Designing a minibinder against a Rhizobium prophage antirepressor-like protein

The target is a prophage antirepressor-like protein from Rhizobium, or possibly one domain of it: MNFPRINTMTTEMHTGDVQRLRFVVLNGSAAYFLAKDVGSLIGLRADDDGDYRSVLEQFGISFFDAVVSDQSGPIGSHALITEQDYKRLIAEAIKRLAVA

The starting binder is: GGRRRLAFRQEPIGGDPDGAPSVTVTVEIDPSGERPTARVELEENEPMSPTARRTIEARLEAALAEIRELPVDPRDPRYAALVQAYLALALIP

Here is the predicted structure of the unmutated complex.
């Protein structure tokens, strides 16, 4: 059974820290992002278990769970969001910066 | 604040042929003045067609234009993360 293979975009921050944004491409063209990486990137607050699902629901963002893989095999089930919902989260983060 | 540099590396794990192109994007942001300026340099880590390169460059410039219009202070330490998040979309097929 073949699970979708992750792709990783890395960014080296000015602090020297490396941030990662993982995504899979499904059906040959649609990108889906690991919600954990998106939440961390834009500074959303995870719950006590390090899970972003609750905060995503508060934003009205749909997600689905899927097993994904890397070159070593399956790496577990992860919440995935669409590219469109990724854009919605960015827009919401911008609004919070503008108000603050 | 002075100029900030962001370097994105698009590196598909294991050389996945369905992955995003292998490029390095360097963004230099100058937050001084009333209107922040930004420029983008694109380096191909692997050869790509001229059409693909122009498409990525156009998408990066469009994303920067959107970022410049945001009502967000470019001095905010979270601004770089928003720039990263916006520009990542330009690199995804």
């Amino acid at each position: 059974m073949n699970f979708p293979r992750i792709n990783t975009m890395t960014t080296e921050m000015h602090t020297g820290d490396v941030q990662r944004l993982r995504f899979v491409v499904l059906n040959g063209s649609a990108a889906y992002f690991l919600a954990k990486d998106v939440g961390s990137l834009i500074g959303l607050r995870a719950d006590d278990d390090g899970d972003y699902r609750s905060v995503l629901e508060q934003f009205g963002i749909s997600f689905f769970d899927a097993v994904v893989s890397d070159q070593s095999g399956p790496i577990g089930s992860h919440a995935l969001i669409t590219e469109q919902d990724y854009k919605r989260l960015i827009a919401e983060a911008i609004k919070r910066l503008a108000v603050a | 604040g002075g100029r900030r540099r962001l370097a994105f590396r698009q590196e598909p794990i294991g050389g996945d042929p369905d992955g995003a192109p292998s490029v390095t994007v360097t963004v230099e942001i100058d937050p001084s003045g009333e209107r922040p300026t930004a420029r983008v340099e694109l380096e191909e880590n692997e050869p790509m067609s001229p059409t693909a390169r122009r498409t990525i460059e156009a998408r990066l410039e469009a994303a920067l234009a959107e970022i410049r219009e945001l009502p967000v202070d470019p001095r905010d330490p979270r601004y770089a993360a928003l720039v990263q998040a916006y520009l990542a979309l330009a690199l995804i097929p």

All structures and binding effects described here are computed predictions rather than measurements.

1. Predicted binding for the binder with Arg78 to Glu and Ala81 to Gly is stronger than for the starting design. Position 78 still lies against target Leu97, and position 81 still only grazes target Leu41. Elsewhere, binder Leu6 and Ala20 gain contacts with target Met13 and Phe23, which may reflect a closer fit. Neither substitution can be credited alone, and both enter the incumbent, the best design so far.

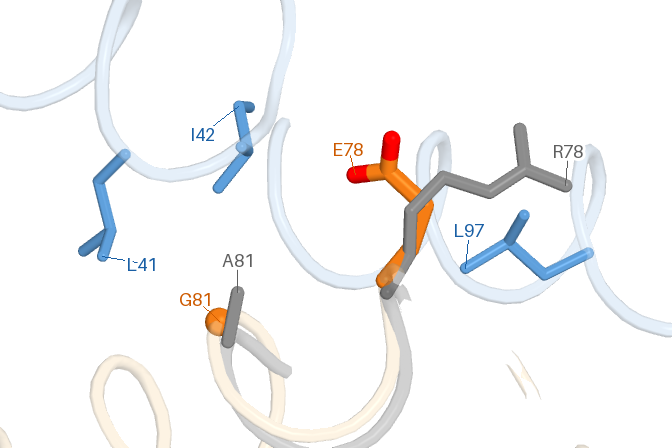
Arg78 to Glu and Ala81 to Gly, with old side chains gray, new ones orange, and target Leu41, Ile42 and Leu97 blue. Only one of the repeated predictions is pictured each time, with dashes for its possible hydrogen bonds; the text follows the consensus of the predictions, so the two can differ.

2. After Ala7 to Thr and Pro17 to Ala, the binder is expected to bind about as before. Position 7 keeps its backbone hydrogen bond to target Glu12, an interaction either side chain can support, and loop position 17 has no lasting contact in either form. The incumbent stays.

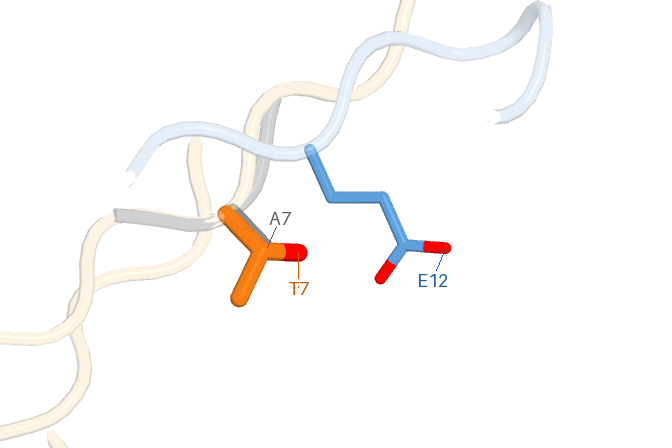
Ala7 to Thr beside target Glu12.

3. Engineered into the incumbent, Pro12 to Leu, Val72 to Leu and Ala85 to Asp greatly loosen predicted binding. No reliable complex emerges, so only the old contacts offer clues. Binder Val72 rests on target Ile94 and Leu97, and binder Ala85 on target Tyr86 and Ile90. Burying a charged aspartate there is a plausible cause, though the other substitutions may contribute. None is kept.

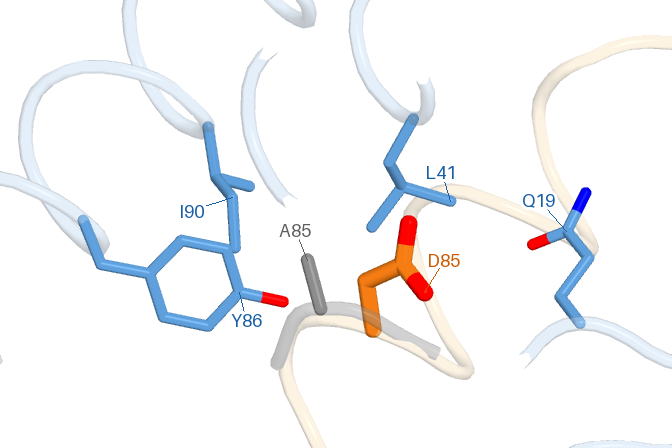
Ala85 to Asp with target Gln19, Leu41, Tyr86 and Ile90.

4. Modelled binding for the Leu82 to Asn and Ala85 to Lys variant is far weaker than for the incumbent, and again the binder cannot be placed with confidence. In the incumbent, these helix positions cover target Ile94, Leu97, Tyr86 and Ile90. Polar or charged side chains probably give up water against this greasy surface for little return. Both are discarded.

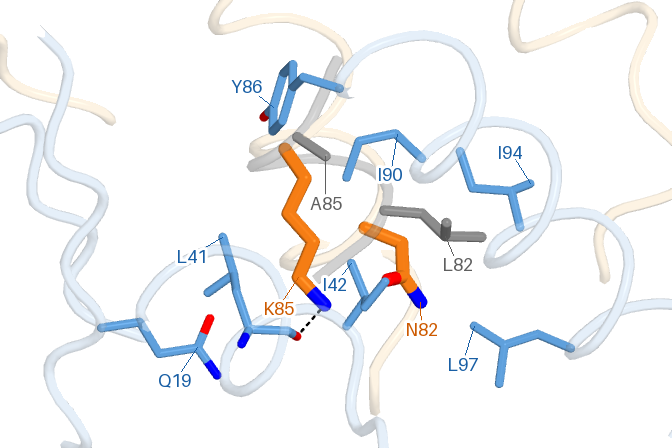
Ala85 to Lys and Leu82 to Asn near target Tyr86, Ile90, Ile94 and Leu97.

5. After Asp76 to Phe and Ala88 to Gly, the binder is predicted to bind more loosely. The new loop phenylalanine reaches target Leu97, but position 88 gives up most of its contact with target Met9. Glycine removes a packing methyl group and tends to destabilize helices, which may outweigh the gain. The incumbent stands.

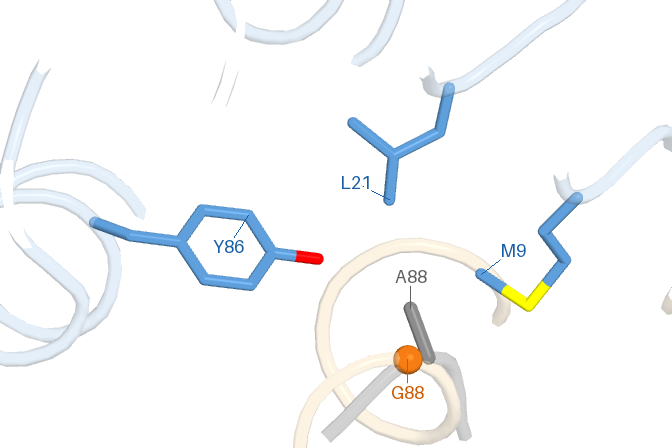
Ala88 to Gly with target Met9, Leu21 and Tyr86.

6. Built into the incumbent, Ala20 to Arg and Ala80 to Leu roughly preserve computed binding. Position 20 stays against target Phe23 but loses a backbone hydrogen bond to target Asn7, while position 80 meets target Met13 with either side chain. The extra bulk appears to bring no net benefit and is not retained.

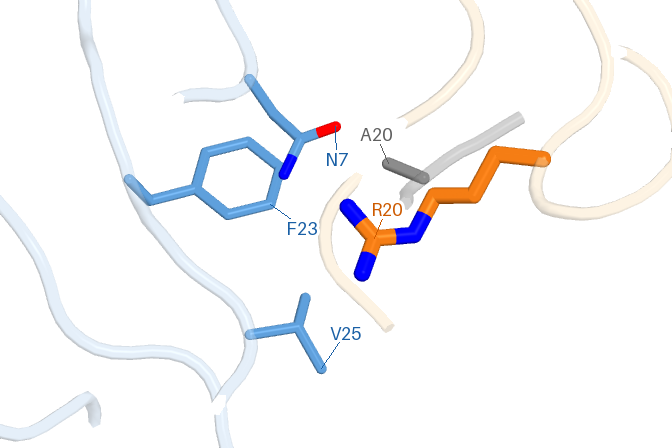
Ala20 to Arg near target Asn7, Phe23 and Val25.

7. Predicted binding for the Gly15 to Glu, Pro17 to Ala and Tyr86 to Ile variant is stronger than for the incumbent. Neither loop position holds a steady contact, before or after. Binder Ile86 keeps the tyrosine's contact with target Ile90 but not with Ile94, and binder Glu11 gains packing against target Thr8. With other contacts also lost, the structure does not readily explain the gain. All three substitutions carry forward.

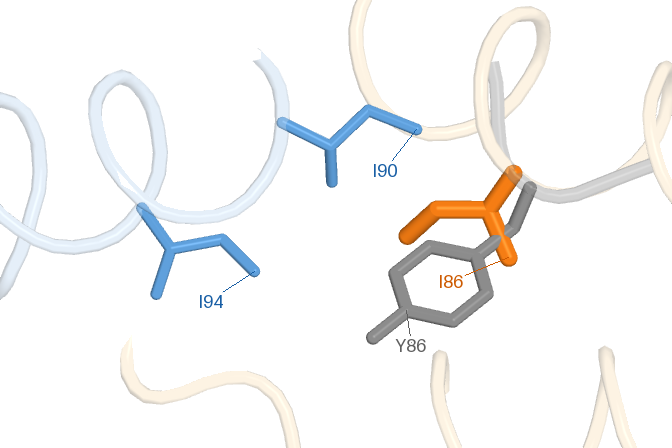
Binder Tyr86 to Ile beside target Ile90 and Ile94.

8. After Arg3 to Val and Leu6 to Val, the binder is expected to bind much as before. Position 3 loses only a glancing contact with target His14. The shorter Val6 gives up leucine's packing against target Thr11 and Met13, which suggests that this packing is dispensable. The incumbent is unchanged.

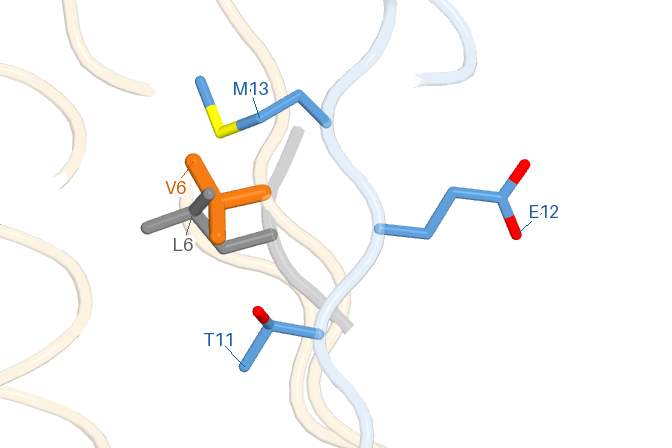
Leu6 to Val with target Thr11, Glu12 and Met13.

9. Introduced together, Gln84 to Asn and Leu89 to Phe leave predicted binding about level. Asn84, one methylene shorter, still touches target Thr11 but loses the hydrogen bond to it and the contact with target Leu41. Phe89 covers target Glu83, Tyr86 and Lys87 just as leucine does, so this site seems to accept either large hydrophobic group. Neither is adopted.

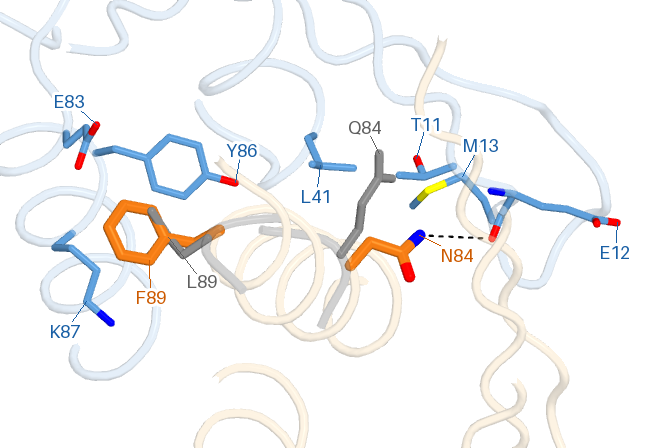
Gln84 to Asn and Leu89 to Phe with target Thr11, Leu41, Glu83, Tyr86 and Lys87.

10. Computed binding for the Glu11 to Gln, Glu78 to Gln and Ile92 to Leu variant is about level with the incumbent, which stays. Position 11 loses its backbone pairing with target Thr8. Position 78 trades a salt bridge to target Arg96 and contact with Leu97 for a hydrogen bond to the target's Gly43 backbone. Leu92 retains target Met9, Phe23 and Phe33 and adds Glu83, so gains may offset losses.

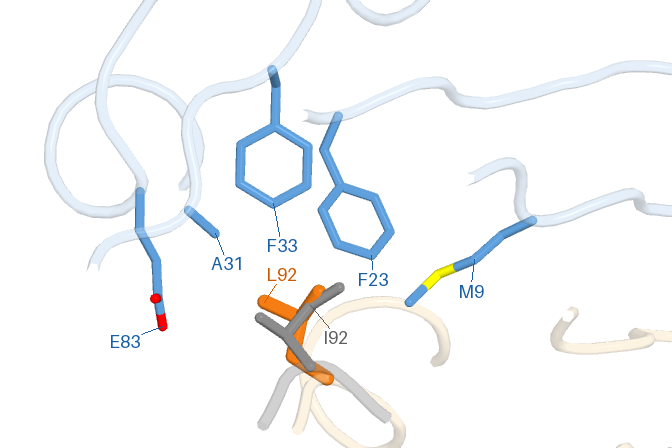
Ile92 to Leu among target Met9, Phe23, Ala31, Phe33 and Glu83.

11. After Gly81 to Ile and Ile92 to Met, the binder is predicted to bind far more loosely. Ile81 reaches target Ile42, where glycine only brushes Leu41, and Met92 keeps both target phenylalanines but loses Met9. Binder positions 11, 80 and 86 also lose contacts, so bulk at 81 may disturb how the helix sits. Both substitutions are dropped.

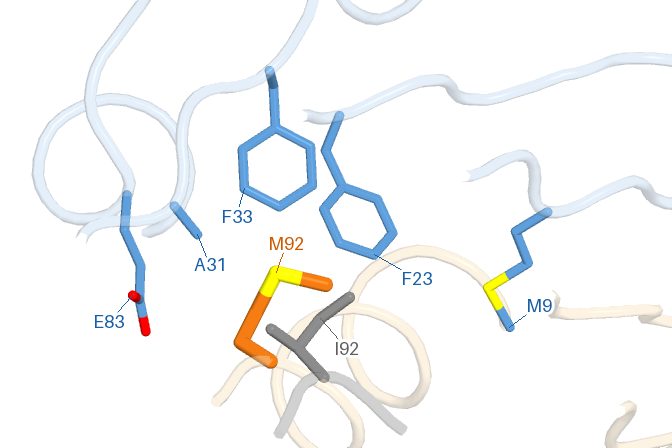
Ile92 to Met with target Met9, Phe23 and Phe33.

12. Engineered into the incumbent, Pro12 to Met and Asp16 to Pro greatly tighten predicted binding. Met12 settles against target Phe23, where proline has no steady contact, and position 16 loses only a faint touch on target Arg5. The strand pairing also slides by two residues: binder Arg9 bonds to the backbone of target Glu12 instead of Thr10, and binder Ala7 pairs with target His14. Proline lacks an amide hydrogen and suits loops better than strands, so both substitutions may favor this register. The pair joins the incumbent.

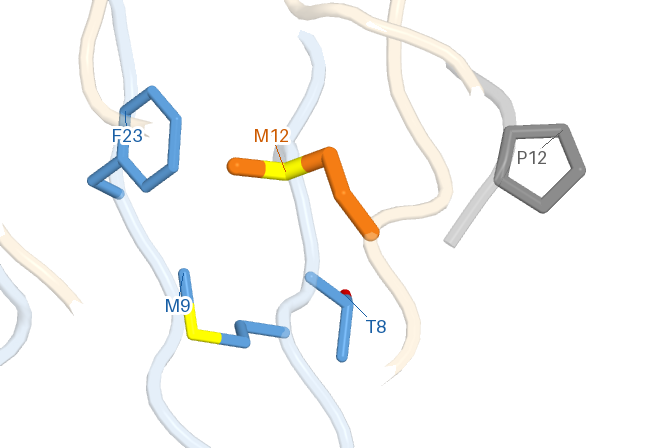
Pro12 to Met near target Thr8, Met9 and Phe23, with the old binder laid onto the new pose.

13. Modelled binding for the Ala7 to Gln, Ala20 to Ser and Val72 to Ile variant roughly matches the incumbent's. Gln7 keeps its backbone pairing and adds contacts with target His14, Ser20 hydrogen bonds to target Asn7, and Ile72 reaches target Ile94 as well as Leu97. These additions perhaps only repay the cost of ordering and desolvating the side chains. None is kept.

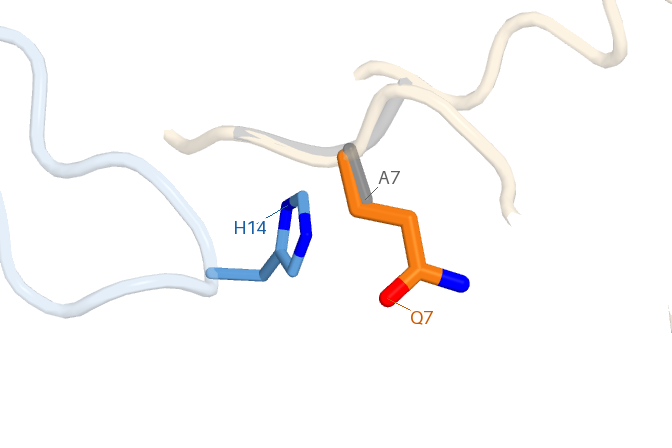
Ala7 to Gln beside target His14.

14. After Arg9 to Asn, Glu11 to Asp and Ala85 to Val, the binder is expected to bind much more loosely. The pose shifts, and positions 7, 9 and 11 lose their backbone bonds to target His14, Glu12 and Thr10. Asp11 finds a salt bridge with target Arg5, and Val85 adds contact with target Ile42. Asparagine and aspartate are poor strand formers, and branched valine may crowd the alanine site, so either effect could be responsible. The incumbent stands.

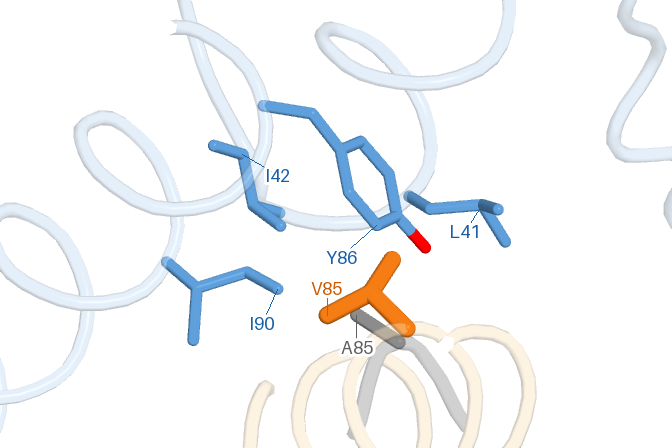
Ala85 to Val among target Leu41, Ile42, Tyr86 and Ile90.

15. Placed in the incumbent, Ile13 to Val and Gln84 to Val roughly preserve predicted binding. Valine suits a strand much as isoleucine does, and position 13 keeps its backbone bond to target Thr8. Val84 meets target Thr11 and Leu41 as glutamine does, suggesting that the amide is unnecessary. Neither carries forward.

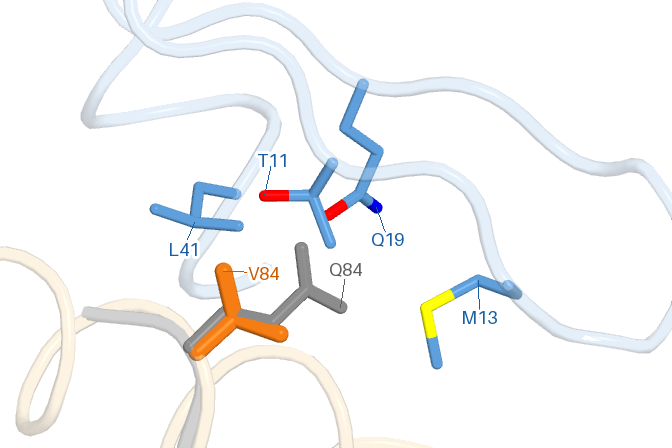
Gln84 to Val with target Thr11, Met13, Gln19 and Leu41.

16. Computed binding for the Gly81 to Ile, Leu82 to Arg and Gln84 to Val variant is far weaker than for the incumbent. Ile81 presses on target Ile42, Ile90 and Ile94, Arg82 brings a charge to leucine's place beside target Ile94, and the binder shifts, losing strand contacts with target Met9 and Thr11. Since Val84 is tolerated in design 15, bulk at 81 or charge at 82 is the likelier cause. All are discarded.

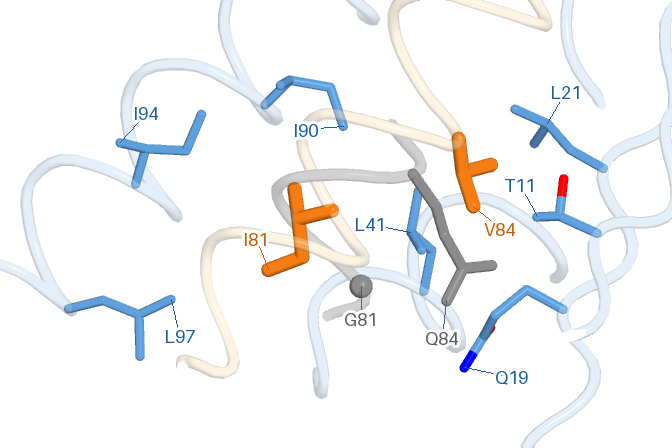
Gln84 to Val and Gly81 to Ile near target Thr11, Leu21, Leu41, Ile90 and Ile94.

17. After Glu15 to His and Glu78 to Lys, the binder is predicted to bind far more loosely. In the incumbent, these glutamates form salt bridges with target Arg5 and Arg96. His15 keeps its other contacts but not the bridge, and Lys78 has no steady contact at all. Removing both acids, and reversing one charge, probably spoils the match with the two arginines. The incumbent stays.

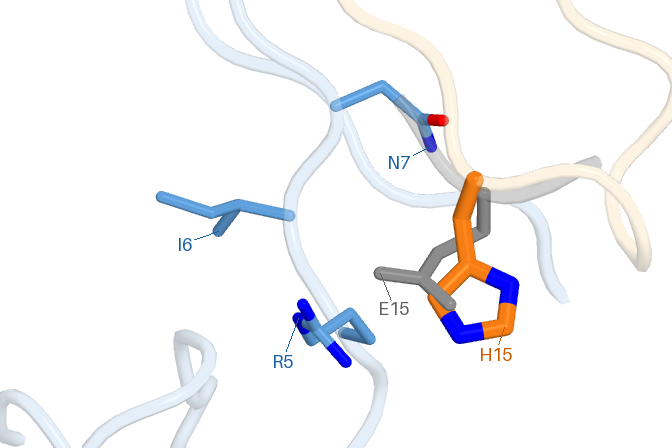
Glu15 to His beside target Arg5, Ile6 and Asn7.

18. Built into the incumbent, Phe8 to Asn and Pro71 to Leu sharply loosen modelled binding. Asn8 loses the ring's packing against target Thr11 and Met13. Leu71 keeps a backbone bond to target Val99 but leaves Ile94 and Ala98. The pose shifts and binder positions 7 and 9 lose their strand pairing, so one or both original side chains may anchor the complex. Neither substitution is kept.

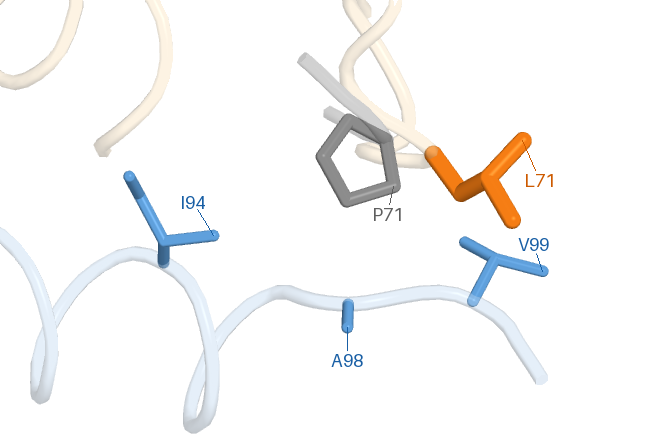
Pro71 to Leu with target Ile94, Ala98 and Val99.

19. Predicted binding for the Arg9 to His, Asp73 to Phe and Ala85 to Met variant is weaker than for the incumbent, which stands. His9 keeps the backbone bond to target Glu12, and Phe73 finds no lasting partner. Met85 touches target Ile42 in place of Leu41, while binder Pro71 and Glu78 lose their bonds to target Val99 and Arg96. The longer side chain may nudge the helix, though the loop substitution could also be responsible.

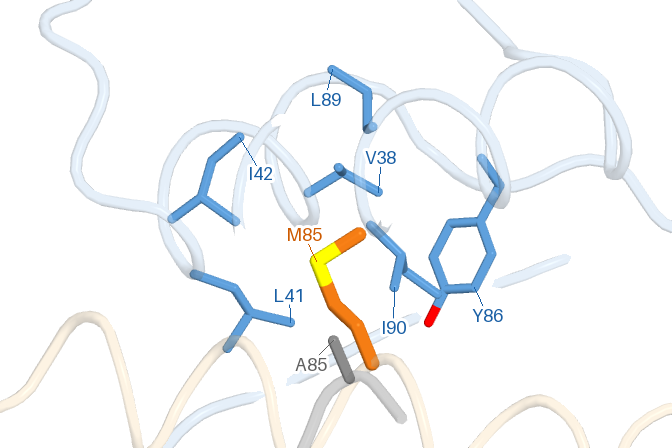
Ala85 to Met among target Leu41, Ile42, Tyr86 and Ile90.

The best design overall is design 12, predicted to bind far more tightly than the start. It carries Pro12 to Met, Gly15 to Glu, Asp16 to Pro, Pro17 to Ala, Arg78 to Glu, Ala81 to Gly and Tyr86 to Ile.

Its sequence is: GGRRRLAFRQEMIGEPADGAPSVTVTVEIDPSGERPTARVELEENEPMSPTARRTIEARLEAALAEIRELPVDPRDPEYAGLVQAILALALIP

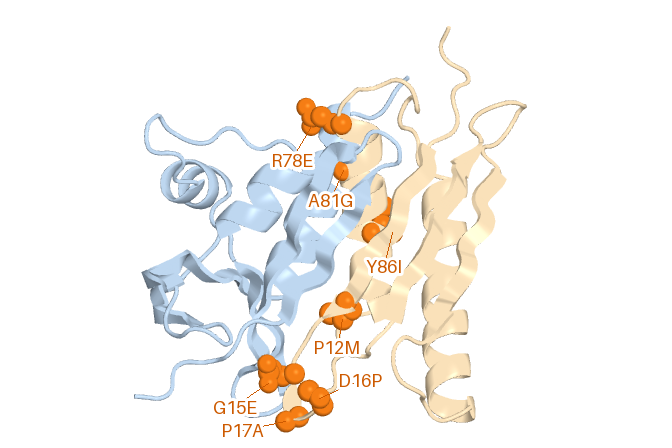
The final complex, with the target pale blue, the binder pale orange and side chains that differ from the start as orange spheres.

The predictions favor a binder that offers this target both a strand and a largely hydrophobic helix face. Binder positions 7, 9, 11 and 13 pair through the backbone with target His14, Glu12, Thr10 and Thr8, and appear to need strand-compatible residues more than any particular side chain. Between them, binder Phe8 covers target Thr11 and Met13, and binder Met12 meets target Phe23. Proline, asparagine and aspartate seem best kept out of this strand.

Along the binder's helix, the predictions favor glycine at 81, alanine at 85 and 88, and larger hydrophobic residues at 82, 86 and 89, flanked by Pro71 and by isoleucine or leucine at 92. Acidic residues at 15 and 78 complement target Arg5 and Arg96, while binder positions 7, 20 and 84 tolerate variety. Every design that replaces Ala85, puts isoleucine at 81 or makes 82 polar is predicted to bind more weakly. Those are the substitutions to avoid first, bearing in mind that each is tested only alongside others.